# Fitting a minibinder to a Rhodobacterales cell wall hydrolase

The target, a cell wall hydrolase from Rhodobacterales: MRVLTSAPTTSLRPKPRGQDRTIPSISYTRKWVASQPAATGGAEWLCLTEALYFEARGESVKGQVAVAEVILNRVDSRKFPNSVCAVVNQGTGKKHRCQFSYTCDGKAEVVNEPAAYRNVGKIARALLDGAPRNLTMGAAYYHNHTVRPSWSRVFTRTASVDGHYFYR

The starting design, a 72-residue minibinder: DILKTFKEFPKLYKKLKKRAKKFAKERGIDELTDEDLVDYMMMFIVMLEEEPDEEFDKEEYKEMMEFLKKVA

The site combines a largely aromatic patch (Tyr141, Trp151, Val154, Phe155) with loops running from Arg78 to Pro81 and from His96 to Phe100. The binder's third helix lies across it, with Met42 and Val46 on the patch and Met43 against Phe80. Residues numbered up to 72 are the binder's unless I say otherwise, and higher numbers are the target's.

All the structures and effects described here come from computation, with no laboratory measurement. Each mutant is built on the best design so far, the incumbent, and compared with it.

## The rim and the Trp151 patch

The first mutant combines I2R in helix 1 with K22E in helix 2, and predicted affinity rises. Ile2 only grazes Val154, whereas the longer Arg2 hydrogen-bonds to its backbone. Lys22 has no lasting partner, but Glu22 forms a salt bridge with Arg97, and nearby Phe23 picks up Pro81. Either change could be responsible, and both are carried forward.

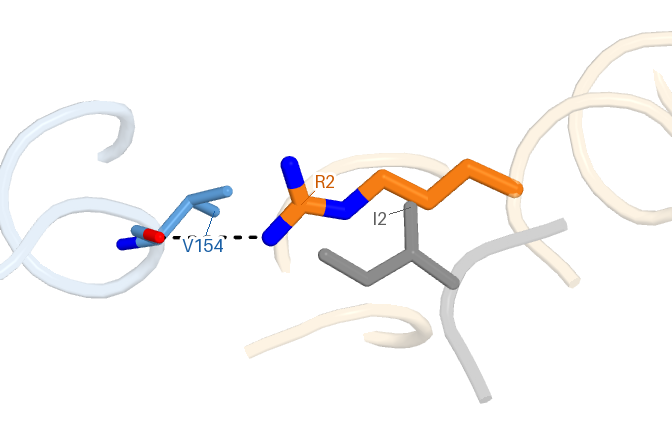
I2R beside Val154, with the old side chain gray, the new one orange and target residues blue. In every panel, a dashed line is a polar contact in that particular model; the description keeps to bonds found in a majority of the models.

With E50I, in helix 3, predicted affinity falls sharply, and the binder can no longer be placed reliably. Glu50 only brushes Tyr142 and Trp151 in the incumbent, which hardly explains the loss. It does hydrogen-bond to Trp151 in the starting model, something isoleucine's side chain cannot do.

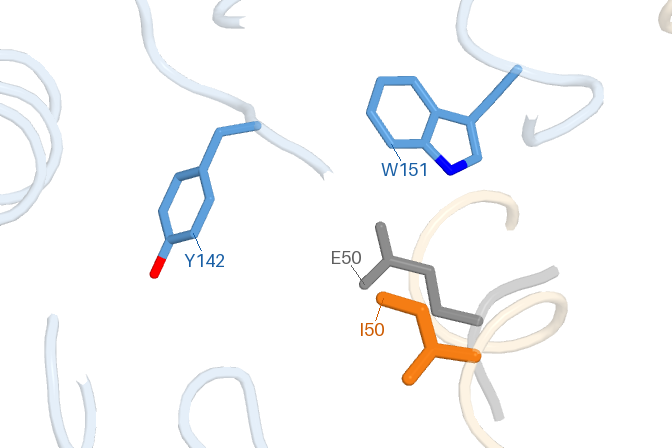
E50I with Tyr142 and Trp151.

Next door, E49S is predicted to destabilize the complex severely, again leaving no trustworthy binding geometry. Glu49 lies against Pro149, Ser150 and Trp151 and hydrogen-bonds to the backbone of the latter two. A carboxylate suits the exposed backbone NH groups at the start of a helix, and serine is probably too short to substitute.

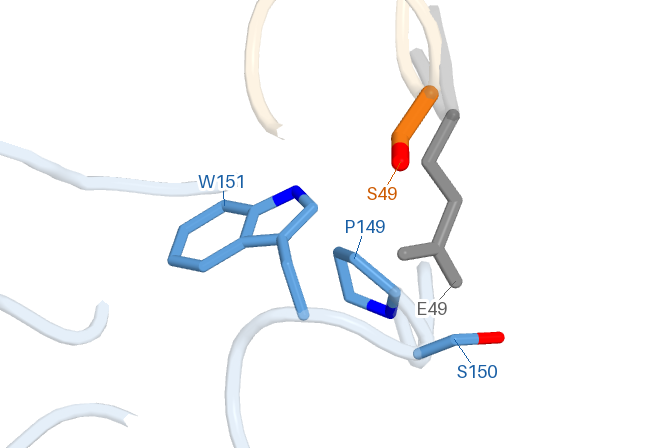
E49S with Pro149, Ser150 and Trp151.

## Facing the target's loops

Pairing F23N with E35R leaves predicted affinity essentially unchanged, so the incumbent stays. Phe23 rests on Pro81 and Gln90, while the smaller Asn23 only skims Gln90. Position 35, in helix 3, has no regular partner with either charge. Arg27 now leans on Pro81, perhaps making up for the missing ring.

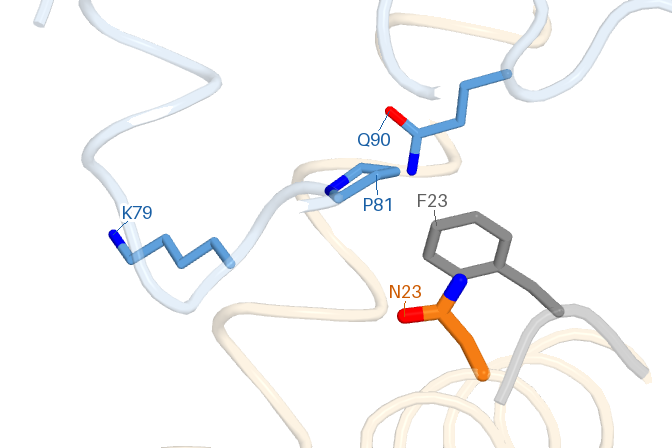
F23N with Lys79, Pro81 and Gln90.

E51R and E54P, both in the loop after helix 3, are together predicted to stabilize the complex. Both glutamates hydrogen-bond to His96, and Glu54 also pairs with Lys95. In their place, Arg51 hydrogen-bonds to the Cys98 backbone and lies against Ser101, while Pro54 rests on His96 and may stiffen the loop. Phe23 loses touch with Gln90. The credit cannot be divided, and this mutant becomes the incumbent.

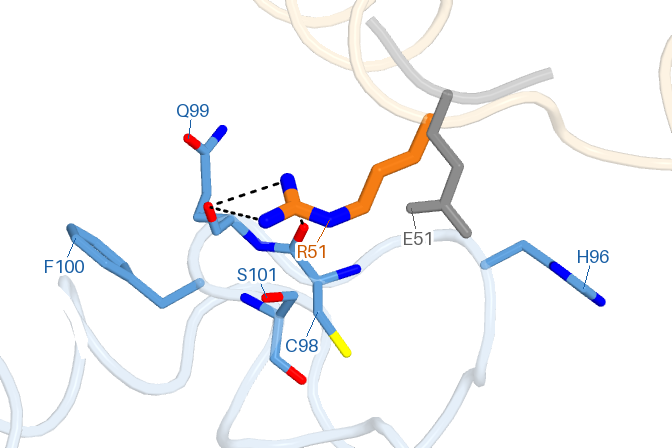
E51R with the target's His96 to Ser101 stretch.

## Helices 3 and 4

Predicted affinity falls steeply when Y40L is combined with E49M, and no convincing complex emerges. In the incumbent, Tyr40 lies along Lys79 and Glu49 grips the Ser150 and Trp151 backbone. Methionine has the length for position 49 but lacks the carboxylate, which may matter, although Y40L could contribute too.

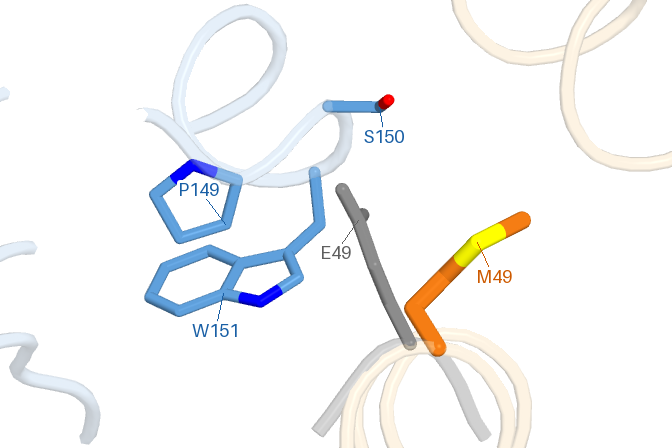
E49M with Pro149, Ser150 and Trp151.

E35N with L68K is predicted to destabilize the complex greatly, and the binder's position becomes uncertain. Glu35 makes only glancing contact with Arg78, but Leu68, in helix 4, nestles against Ser150, Trp151 and Val154. Putting a charge on that mostly nonpolar surface is the likelier culprit, though neither change is tested alone.

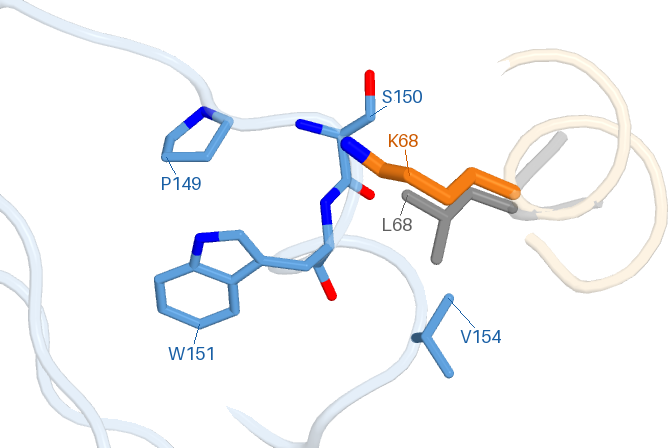
L68K, laid onto the earlier design's pose, with Pro149, Ser150, Trp151 and Val154.

## Around His96 and Arg97

For E35Y plus P54N, predicted affinity falls a long way. Tyr35 loses even the light touch on Arg78, Asn54 gives up proline's contact with His96, and Arg51 slips off Ser101. New hydrogen bonds, from Glu49 to Ser150 and from Asp53 to His96, do not compensate. A more flexible loop is one plausible cause.

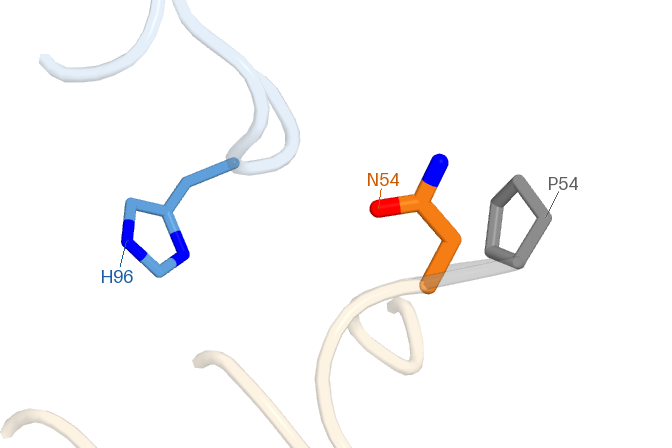
P54N beside His96.

R51S on its own is predicted to destabilize the complex. Arginine reaches the Cys98 backbone and Ser101, whereas serine manages only a faint contact with His96. This suggests that the position benefits from a long side chain able to hydrogen-bond to the target's main chain.

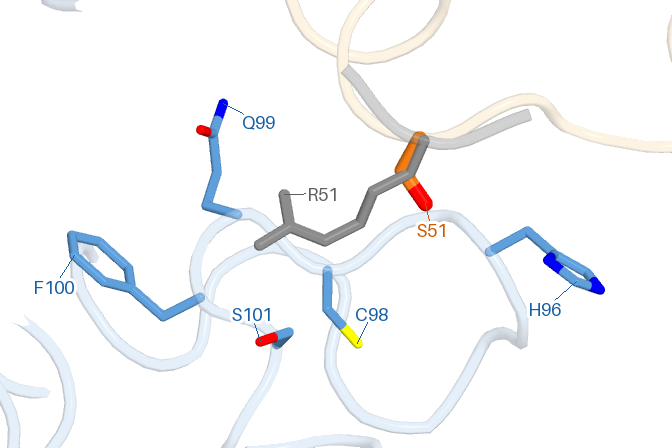
R51S with target residues His96 through Ser101.

When D36E accompanies R51S, predicted affinity also falls below the incumbent's. Ser51 gives up the same contacts, and Glu36 fails to keep the salt bridge that Asp36, in helix 3, makes with Arg78. Phe23 also shifts from Phe80 toward Gln90. Keeping the charge does not guarantee the geometry, but R51S is costly by itself, so the share due to D36E is unclear.

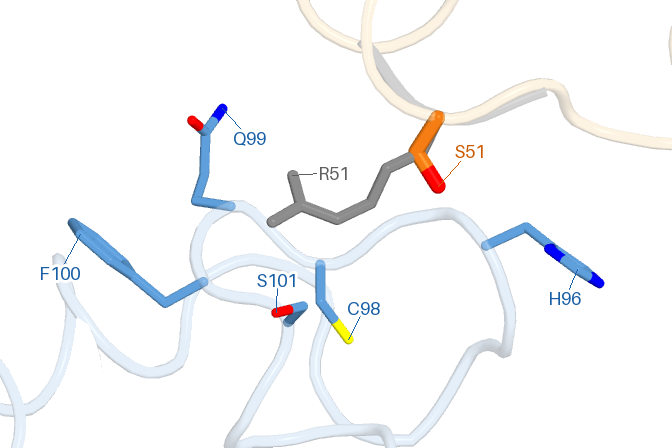
R51S, from the double mutant, with His96 through Ser101.

The pair E22H and E50R is predicted to destabilize the complex. His22 drops the salt bridge to Arg97, which Asp53 takes up. Arg50 trades glutamate's hydrogen bond to Trp151 for one to the Gln99 backbone and a salt bridge with the target's own Glu55. The new partners seem not to repay the old, though either change may be at fault.

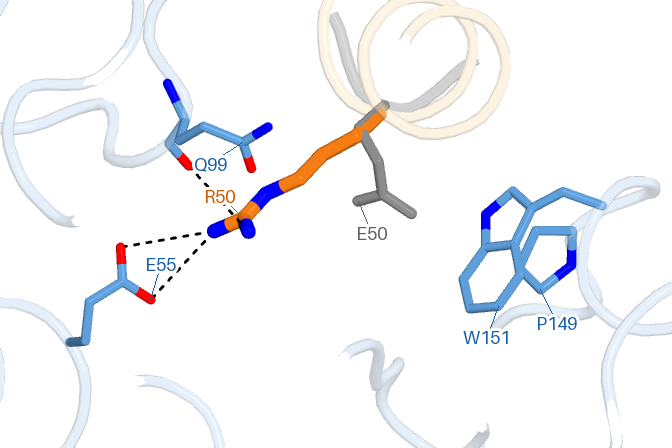
E50R with the target's Glu55, Gln99, Pro149 and Trp151.

## Along helices 2 and 3

Under E49K, predicted affinity falls drastically, with no dependable placement for the binder. Lysine brings a positive charge to the Ser150 and Trp151 backbone, where glutamate accepts hydrogen bonds. Taken with serine and methionine, this suggests the site wants both length and a negatively charged tip.

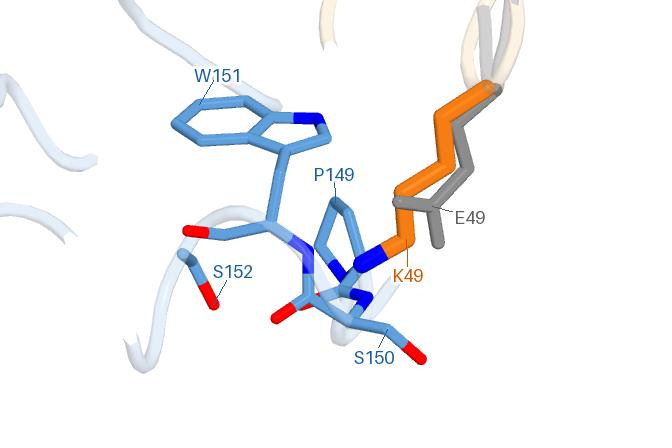
E49K, laid onto the earlier design's pose, with Pro149 through Ser152.

R19Y together with Y40E is predicted to destabilize the complex substantially. Arg19, in helix 2, sits against the like-charged Arg97, and Tyr19 keeps that contact while replacing the repulsion with a hydrogen bond. The Pro52 backbone also bonds to His96. However, Glu40 lets go of Lys79, and Phe23 leaves Phe80 for Gln90. The contacts point toward position 40, without showing what Tyr19 would do alone.

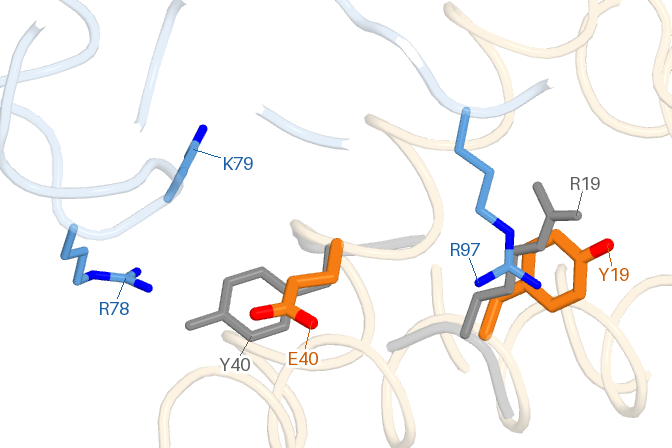
R19Y and Y40E with Arg78, Lys79 and Arg97.

Predicted affinity falls markedly for E22N with M43L. Neutral Asn22 loses the Arg97 salt bridge, while Leu43 still sits on Phe80 as methionine does. The visible loss is at position 22, yet branched leucine may also fit less well than flexible methionine. The contacts alone do not account for so large a drop.

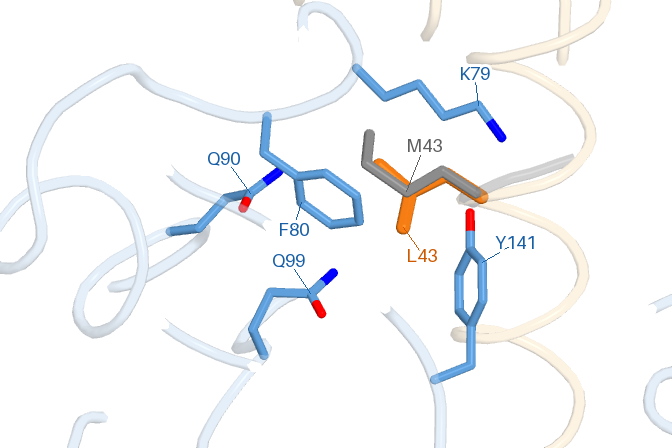
M43L with Lys79, Phe80, Gln90, Gln99 and Tyr141.

Y40D plus E55Q is predicted to destabilize the complex heavily. Asp40 hardly reaches Lys79, and in the binder's loop, Gln55 reduces a salt bridge with Arg97 to a hydrogen bond. Phe23 again swaps Phe80 for Gln90. Lys79 seems better served by a ring along its hydrocarbon stem than by an opposite charge, although every replacement of Tyr40 comes with a second change.

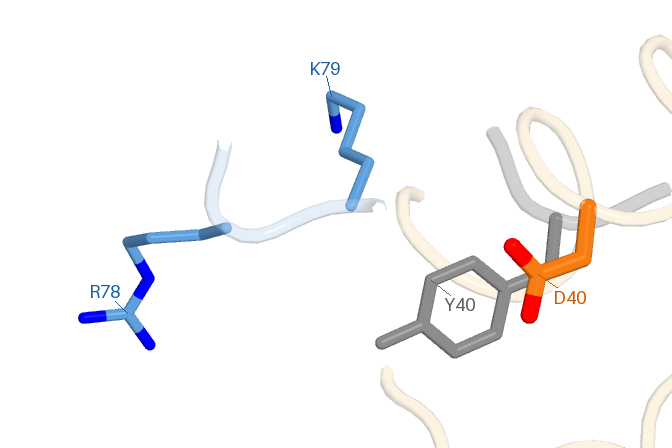
Y40D with Arg78 and Lys79.

## Position 23 and the Lys79 loop

With F23Y, predicted affinity rises sharply. Phe23 lies against Phe80 and Pro81, whereas Tyr23 hydrogen-bonds to the Lys79 backbone, and Glu35 settles against Arg78. The only chemical difference is a hydroxyl, which probably fixes a ring that otherwise shifts between neighbors. This mutant takes over as the incumbent.

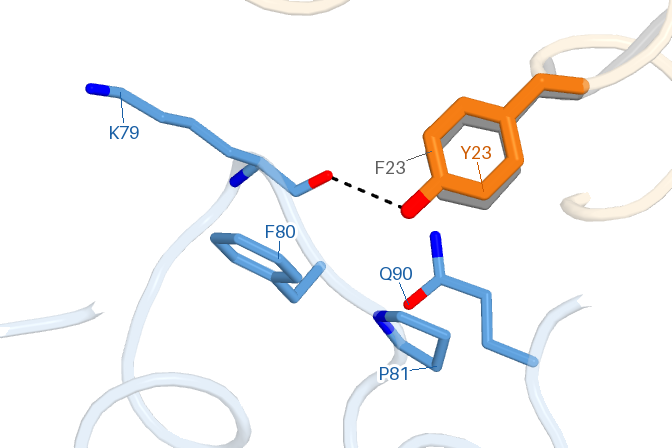
F23Y with Lys79, Phe80, Pro81 and Gln90.

Y23L is predicted to destabilize the complex. Leucine cannot make the bond to Lys79 and only grazes Gln90, while Met42 loses contact with Val154. Since asparagine roughly matches phenylalanine earlier, albeit alongside E35R, tyrosine's advantage probably lies in a well-placed hydroxyl more than in bulk.

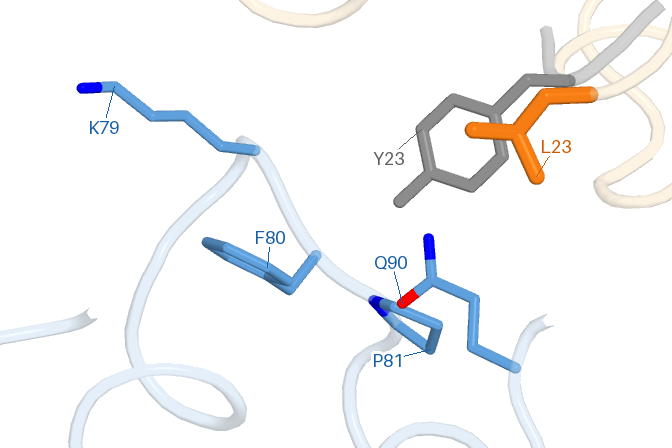
Y23L with Lys79, Phe80, Pro81 and Gln90.

## What this surface asks of a binder

The best design overall carries I2R, K22E, F23Y, E51R and E54P: DRLKTFKEFPKLYKKLKKRAKEYAKERGIDELTDEDLVDYMMMFIVMLEERPDPEFDKEEYKEMMEFLKKVA

Its interface is modelled with confidence, and its predicted affinity is far above that of the starting design.

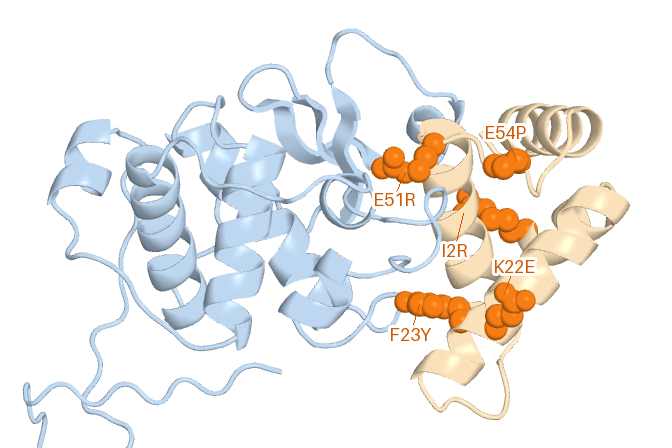
The final complex, with the target pale blue, the binder pale orange and side chains that differ from the start as orange spheres.

The predictions favor side chains that reach the target's backbone: glutamate at 49 for Ser150 and Trp151, tyrosine at 23 for Lys79, and arginine at 51 for Cys98. Glutamate is also preferred at 50, beside Trp151. Single changes support all four choices.

The remaining preferences rest on paired changes or modelled contacts. Met42, Val46, Leu68 and Val71 give the Trp151 patch a nonpolar cover, with Met43 on Phe80, Tyr40 along Lys79 and Pro54 on His96. Acidic residues meet the target's arginines, with Glu22 and the binder's Glu55 at Arg97, and Glu35, Asp36 and Asp39 at Arg78. Arg2 makes no clear contact in the final model, so its value is uncertain.

The predictions argue against shortening or reversing the charge of Glu49, making position 50 hydrophobic, or shrinking Tyr23 or Arg51. More tentatively, they disfavor a charge at 68, an acid in place of Tyr40, and the loss of the acid at 22.